Researcher: The target is the ferric uptake regulation protein: MHNCHTHNACIETALEAAVVICDDGGLRFTKLRRAVLELVWTSHGPIKAYDILDQLDSSIASVTPPTVYRALDFLLENGLVHKLSSLNAYVGCSHPHRHHECYFLICTGCGEAMECCNSGLVDAVALTGRQNNFKPKSITLEITGECGDCQGRH

The starting minibinder is: GLEEKFEEFLNMDLEDAIRFLAELFERYGEKGLLEKTEEFIENKERFKEELAKEPTKENRYEIEEIDENIRDSAKWYFMELMKKQRKRRQ

Computed backbone of the complex, before any changes:
């Protein structure tokens, strides 16, 4: 699979998709929100809010933690990023229109996070909700394990 | 004390809130917080001035977000003052 998260063309595609999504929704895709999304996408892996703050401070001048969290909340709410709770870090969403169908495989050996969008697994989770008379409003799946590369190091 | 002043601060318009916060930093001798806050506000006001030169719909949205960020950041700076004063009482 092509590693879209680290290529300039993939980053430009993600930013263009964000513009379209915001225009279609009547949302404000400000320069700050764009800058935060770009930093998330240019990171070589999941990025923490504090690292985003540090990078913004060096390029945009004085920023505060609320500045970063407000932008991240906007991006999360609109399906442009995912928050990885197990890592307390953020990654770009490669499939914003399928945001609710995506989950992550997180390698404990190297820390790499891989986005997978598979409606079958998400449907199985939703079925469990229906069988228990429970209406899910959000589903978050993070699967920890070892990637192929780390398995080969044993 | 600072808890009552925080309530007053939350009810002020933005310009008054910033002035009030700067006065508190001076009163409590928090020159570091004052300098950080002044730098932040000056930077954001400069961005707003640039955006205002071209009053597009997008730029009005940018200015509105900057104001929201300024208010949230000022609240955060106030909370930093409260944290520092609590530590000094120990």
């Amino acid at each position: 699979m092509h590693n879209c998260h680290t290529h300039n063309a993939c980053i430009e595609t993600a930013l263009e998709a964000a513009v379209v999504i915001c225009d279609d929704g009547g949302l404000r895709f400000t320069k700050l929100r764009r800058a935060v999304l770009e930093l998330v996408w240019t990171s070589h892996g999941p990025i923490k809010a504090y690292d985003i703050l540090d990078q913004l401070d060096s390029s945009i001048a004085s920023v505060t933690p609320p500045t970063v969290y407000r932008a991240l909340d906007f991006l999360l709410e609109n399906g442009l990023v995912h928050k990885l709770s197990s890592l307390n870090a953020y990654v770009g969403c490669s499939h914003p229109h399928r945001h609710h169908e995506c989950y992550f495989l997180i390698c404990t050996g190297c820390g790499e996070a891989m986005e997978c969008c598979n409606s079958g697994l998400v449907d199985a989770v939703a079925l469990t909700g229906r069988q228990n008379n429970f209406k899910p409003k959000s589903i978050t799946l993070e699967i920890t394990g070892e990637c192929g590369d780390c398995q080969g190091r044993h | 004390g600072l808890e009552e002043k925080f309530e007053e601060f939350l009810n002020m318009d933005l310009e008054d809130a910033i002035r009030f916060l700067a006065e508190l930093f001076e009163r409590y001798g928090e020159k570091g917080l004052l300098e950080k806050t002044e730098e932040f506000i000056e930077n954001k006001e400069r961005f707003k001035e640039e955006l205002a030169k071209e009053p597009t719909k997008e730029n009005r949205y940018e200015i509105e977000e900057i104001d929201e960020n300024i208010r949230d950041s000022a609240k955060w700076y106030f909370m930093e003052l409260m944290k520092k004063q609590r530590k000094r009482r120990q």

Modeller: All structures and outcomes here are computed rather than measured.

Researcher: Does Glu58→Gln in the binder leave binding unchanged?

Modeller: No, predicted binding goes up greatly. The starting design has no reliable placement on the target, whereas this variant docks with Gln58, on its fourth helix, hydrogen bonding to the backbone of target Phe29. A neutral side chain probably suits this loop better than an acid. Gln58 is carried forward.

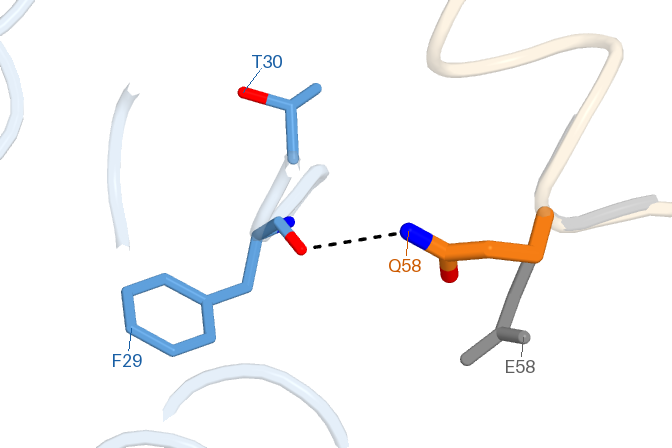
Glu58→Gln beside target Phe29 and Thr30, with the old side chain gray, the new one orange and target residues blue. Dashes in these pictures mark polar contacts in a single prediction; the text goes by what most predictions agree on, which may be fewer bonds.

Researcher: Can you tell me how binding shifts, if at all, with Phe40→Ile?

Modeller: It shifts sharply downward in the prediction. Phe40, on the binder's third helix, rests against target Ser62 and Thr64, while isoleucine only grazes Ser62. The shorter, branched side chain seems unable to span this loop, and a new contact between binder Phe47 and target Ala61 doesn't compensate. Phe40 stays.

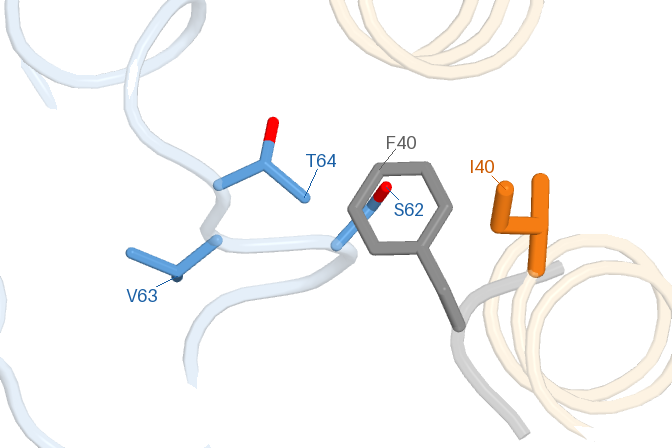
Phe40→Ile with target Ser62, Val63 and Thr64.

Researcher: Can Gln58→Trp with Trp76→Ile be regarded as beneficial for engaging the target?

Modeller: No, the pair is predicted to be very detrimental and is dropped. Before, Gln58 bonds to target Phe29, and Trp76, further along helix four, covers target Thr64, Pro65 and Pro66. Afterwards, no convincing complex forms. Added bulk at 58 or loss of the ring against the prolines could each be responsible.

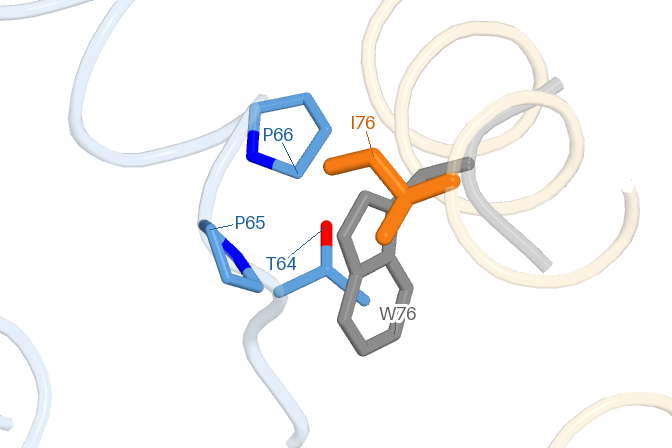
Trp76→Ile laid onto the earlier design's pose, with target Thr64, Pro65 and Pro66.

Researcher: Could you help me understand how Asn43→Tyr affects recognition of the target?

Modeller: Predicted recognition suffers, so Asn43 stays. This third-helix asparagine lies against target Ser62, whereas tyrosine meets Ala61 instead. The large ring may fit this stretch of loop less well than the compact amide.

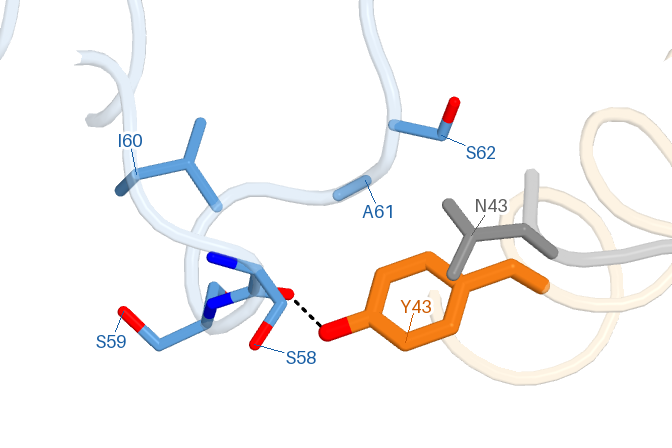
Asn43→Tyr along the target loop from Ser58 to Ser62.

Researcher: Weaker or stronger: the binder with Glu39→Phe and Gln58→Thr?

Modeller: Much weaker, as modelled, and neither is kept. Glu39, on helix three, only brushes target Ser62, and Gln58 reaches the backbone of target Phe29, but the variant has no dependable docking. Threonine is short and tends to be unfavorable in helices, which might matter, though its effect can't be separated from the phenylalanine's.

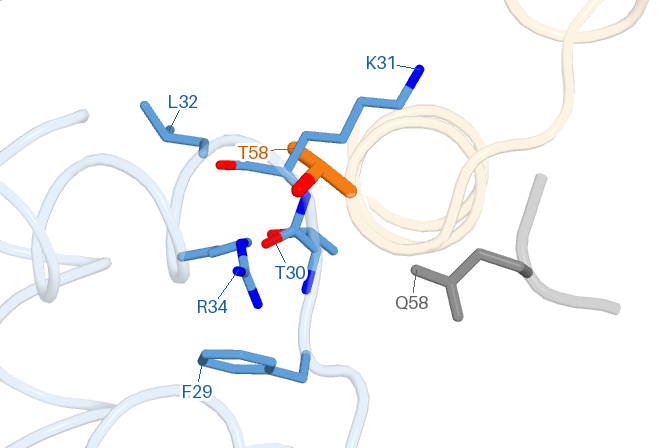
Gln58→Thr laid onto the earlier design's pose, near target Phe29, Thr30 and Lys31.

Researcher: Does Phe40→Tyr with Leu51→Tyr leave binding unchanged?

Modeller: No, predicted binding goes up, making this the best design so far. Tyr40 preserves the aromatic packing against target Ser62 and Thr64. On the same helix, Leu51 has no lasting contact, but Tyr51 reaches target Lys31, where a ring can lie along the lysine's hydrocarbon stem. Either substitution could supply the gain.

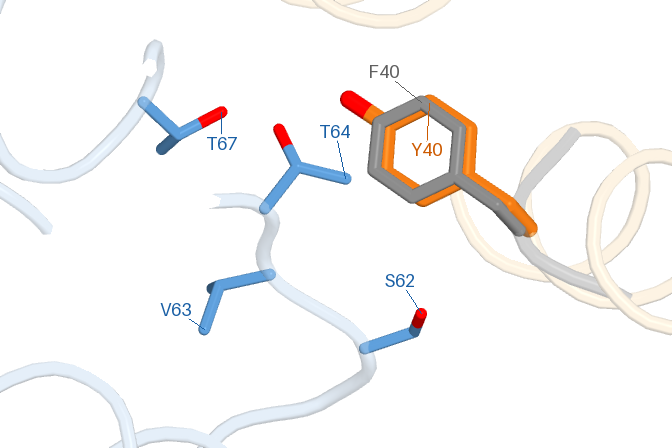
Phe40→Tyr with target Ser62, Val63, Thr64 and Thr67.

Researcher: How does binding shift, if at all, with Glu62→Trp and Glu65→Gly?

Modeller: It shifts far downward in the prediction, so both fourth-helix glutamates stay. Glu62 sits against target Thr30 and Lys31 and bonds to the latter's backbone. Glu65 hydrogen bonds to target Thr30, touches Leu32 and forms a salt bridge with Arg33. The variant can't be placed reliably, plausibly because it strips two acids from beside a basic patch. Glycine may also loosen the helix.

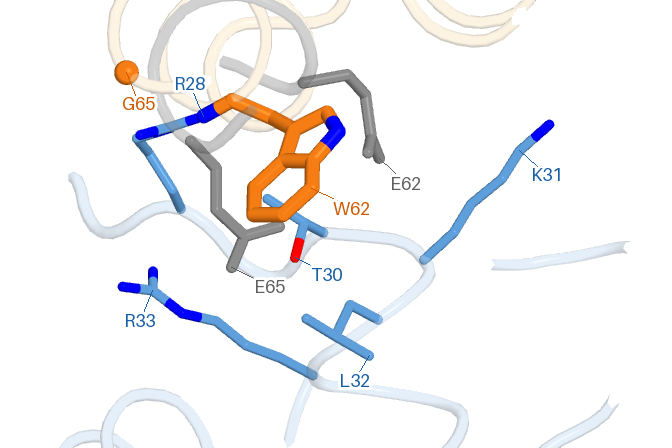
Glu62→Trp and Glu65→Gly with target Arg28, Thr30, Lys31, Leu32 and Arg33.

Researcher: Can Tyr77→Leu with Lys87→Arg be considered beneficial?

Modeller: No, the pair is predicted to be detrimental and is left out. Tyr77, on helix four, leans on target Thr64, a contact leucine doesn't maintain. Neither side chain at 87, near the binder's end, steadily touches the target, so the missing ring is the likelier cause.

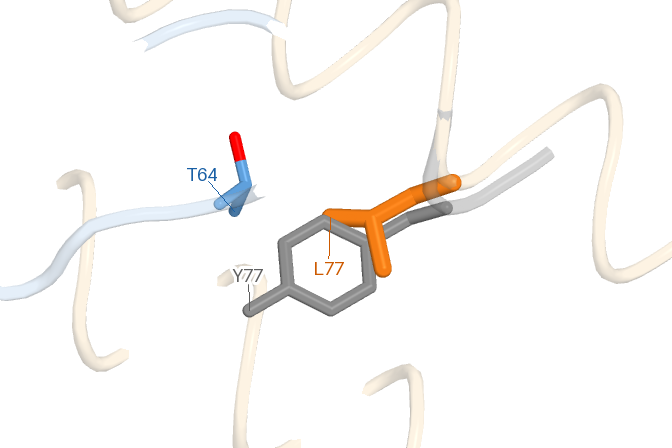
Tyr77→Leu beside target Thr64.

Researcher: I wonder what Glu62→Asp with Tyr77→Phe does to recognition.

Modeller: Predicted recognition looks essentially the same. Asp62 gives up packing on target Thr30 but keeps the bond to the Lys31 backbone and adds a salt bridge to that lysine, which binder Asn59 now also hydrogen bonds. Phe77 still meets target Thor64's side of the loop, packing on Thr64 itself, so the hydroxyl appears dispensable. Neither substitution is adopted.

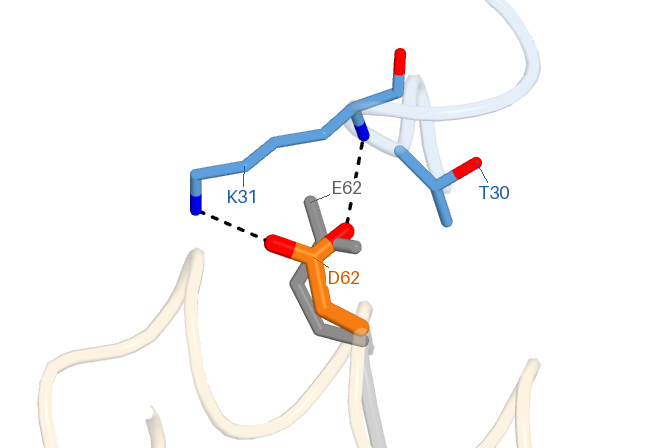
Glu62→Asp with target Thr30 and Lys31.

Researcher: Weaker or stronger with Tyr61→Trp and Asn69→Asp?

Modeller: Stronger, by prediction, and both fourth-helix substitutions are carried forward. Either ring at 61 lies against target Arg28. Asn69 touches target Thr67 and hydrogen bonds to Arg70, while Asp69 both touches and bonds to Thr67.

Elsewhere, binder Asn43 gains a hydrogen bond to target Ser62, and target Arg70 gains a salt bridge from binder Glu65 and packing from binder Asp72. In exchange, Glu65 loses its bond to target Thr30 and its contact with Leu32, and binder Glu68 loses its bridge to target Arg28. Extra negative charge near Arg70 may help, but the trial isolates neither substitution.

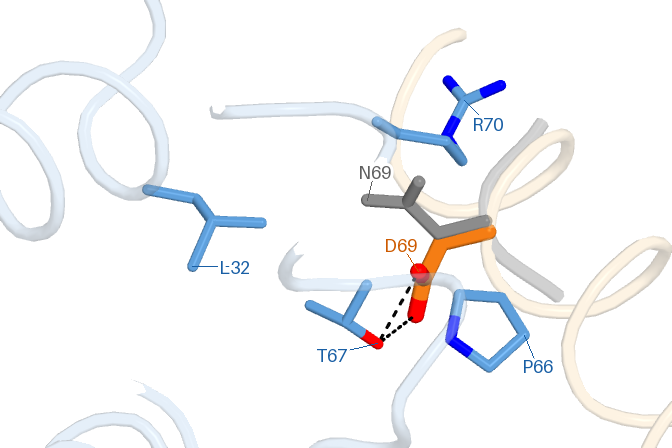
Asn69→Asp with target Leu32, Pro66, Thr67 and Arg70.

Researcher: Does Asn43→Gln with Glu62→Lys leave binding unchanged?

Modeller: No, computed binding falls steeply, and both are discarded. Asn43 bonds to target Ser62 and Glu62 to the backbone of target Lys31, but the variant has no trustworthy bound arrangement. Repulsion between the new lysine and Lys31 is a reasonable explanation, though the longer amide at 43 may contribute.

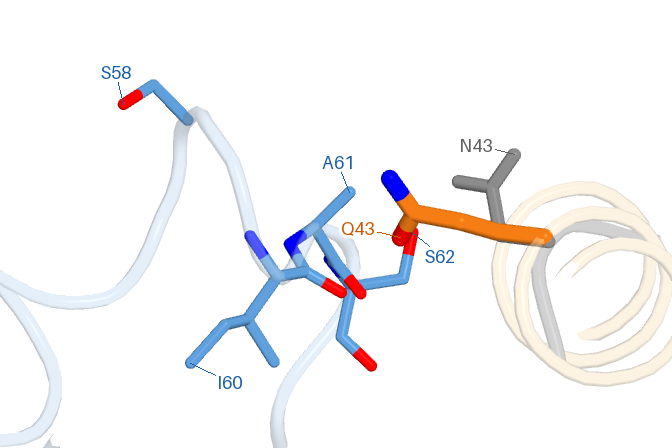
Asn43→Gln laid onto the earlier design's pose, with target Ser58, Ile60, Ala61 and Ser62.

Researcher: Could you tell me how binding shifts, if at all, with Glu39→Asn and Glu65→Trp?

Modeller: It is predicted to shift a long way downward, so neither is retained. Position 39 loses only a glancing contact with target Ser62. Trp65 spreads over target Thr30, Leu32, Arg33 and Arg70, but forfeits the glutamate's salt bridges to both arginines. Broader packing apparently can't replace charge pairing here.

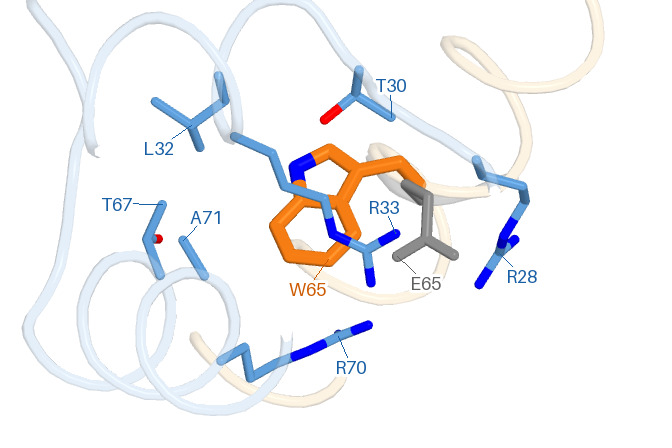
Glu65→Trp among target Arg28, Thr30, Leu32, Arg33 and Arg70.

Researcher: Can Lys44→Ala with Glu68→Ile be regarded as beneficial?

Modeller: Yes, the pair is predicted to be beneficial and gives the best design so far. Position 44, on helix three, only skims target Ser62 either way. On helix four, Ile68 replaces a salt bridge to target Arg70 with packing against it.

Binder Tyr40 gains a backbone hydrogen bond to target Ser62 and contact with Val63, and binder Phe47 reaches target Ser59. Binder Asn43 and Asp69 lose their hydrogen bonds to target Ser62 and Thr67 respectively, and binder Asp72 leaves Arg70. Helix three may settle better against the loop, but these mixed changes don't clearly explain the gain.

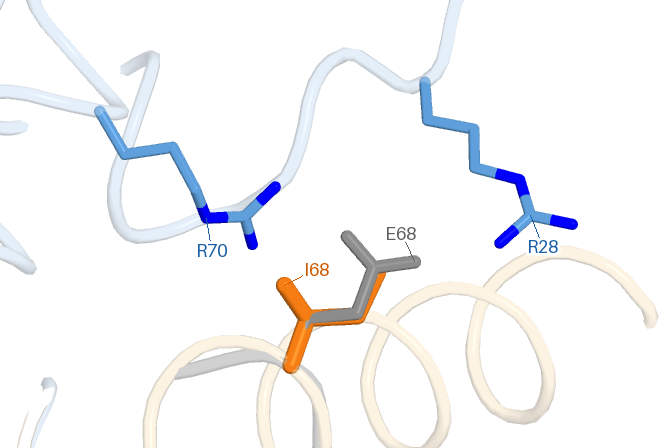
Glu68→Ile with target Arg28 and Arg70.

Researcher: Help me understand the effect of Tyr51→Ser with Trp61→Tyr on recognition.

Modeller: Modelled recognition looks about the same, so Tyr51 and Trp61 remain. Serine loses the contact with target Lys31, Tyr61 still rests on target Arg28, and binder Ser73 loses a hydrogen bond to target Thr67. This suggests that neither the ring at 51 nor the larger ring at 61 is essential.

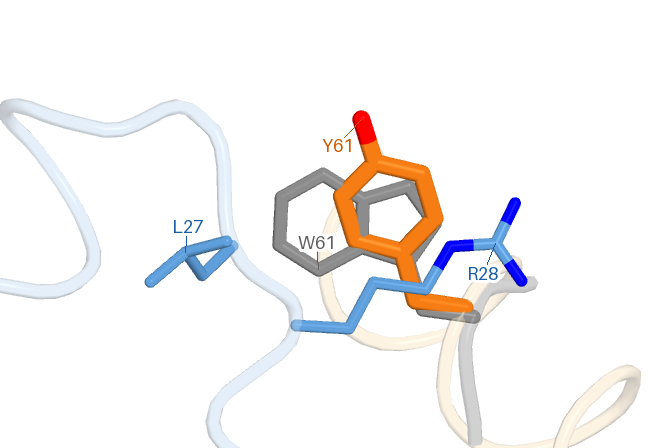
Trp61→Tyr beside target Leu27 and Arg28.

Researcher: Weaker or stronger: the binder with Phe47→Gln and Glu64→Tyr?

Modeller: Far weaker in the prediction, and both are set aside. Phe47, on helix three, covers the target loop from Ser59 to Ser62, whereas glutamine only bonds to the Ile60 backbone and touches Ala61. On helix four, Tyr64 trades a salt bridge with target Arg28 for packing. Binder Tyr51 also loses target Lys31, and binder Ser73 its bond to target Thr67. Reduced loop coverage and the lost charge could both matter.

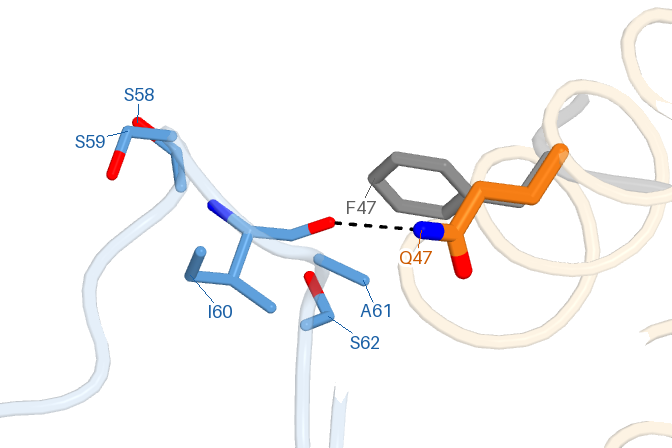
Phe47→Gln along the target loop from Ser58 to Ser62.

Researcher: Does Gln58→Leu with Trp61→Glu leave binding unchanged?

Modeller: Yes, predicted binding is about unchanged, and neither is taken up. Glu61 lies against target Arg28 as the tryptophan does. Leu58 loses the bond to target Phe29 and makes no persistent contact. Unless the two substitutions offset each other, that bond is dispensable, and the first trial's gain may owe more to removing the acid at 58.

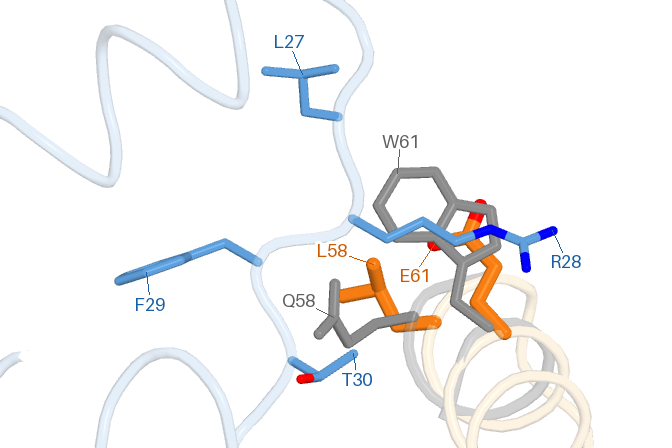
Trp61→Glu and Gln58→Leu with target Leu27, Arg28, Phe29 and Thr30.

Researcher: Which design is best overall?

Modeller: The one combining Phe40→Tyr, Lys44→Ala, Leu51→Tyr, Glu58→Gln, Tyr61→Trp, Glu68→Ile and Asn69→Asp. It has a confidently modelled interface and is predicted to bind far better than the start. Its sequence is: GLEEKFEEFLNMDLEDAIRFLAELFERYGEKGLLEKTEEYIENAERFKEEYAKEPTKQNRWEIEEIDIDIRDSAKWYFMELMKKQRKRRQ

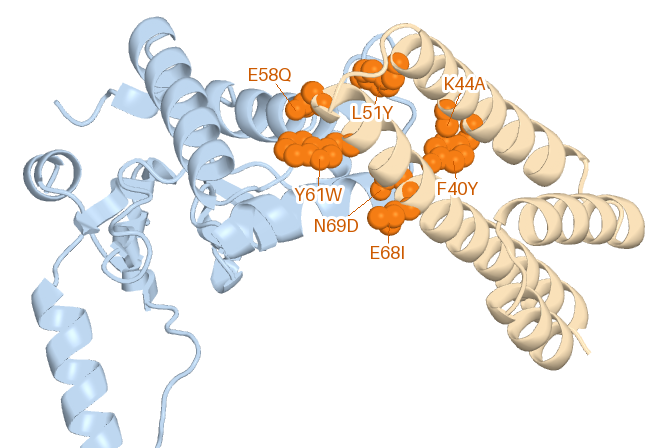
The whole final complex, with the target pale blue, the binder pale orange and side chains that differ from the start as orange spheres.

Researcher: What does this target want from a binder?

Modeller: The predictions favor aromatic rings along the target's Ser59 to Pro66 stretch: tyrosine or phenylalanine at binder positions 40 and 77, phenylalanine at 47 and tryptophan at 76. They also favor acids at binder positions 62, 64, 65 and 69, facing target Lys31, Arg28, Arg33 and Arg70. Acid isn't wanted everywhere, since binder position 58 fares much better with glutamine than glutamate and appears to accept leucine, while isoleucine serves at 68. Binder positions 51 and 61 seem tolerant.

They disfavor isoleucine at 40 and tyrosine at 43, each tested alone. On the less certain evidence of paired substitutions, they also argue against tryptophan or threonine at 58, removing the rings at 47, 76 or 77, and exchanging the acids at 62, 64 or 65 for bulky rings, with lysine at 62 and glycine at 65 likewise best avoided.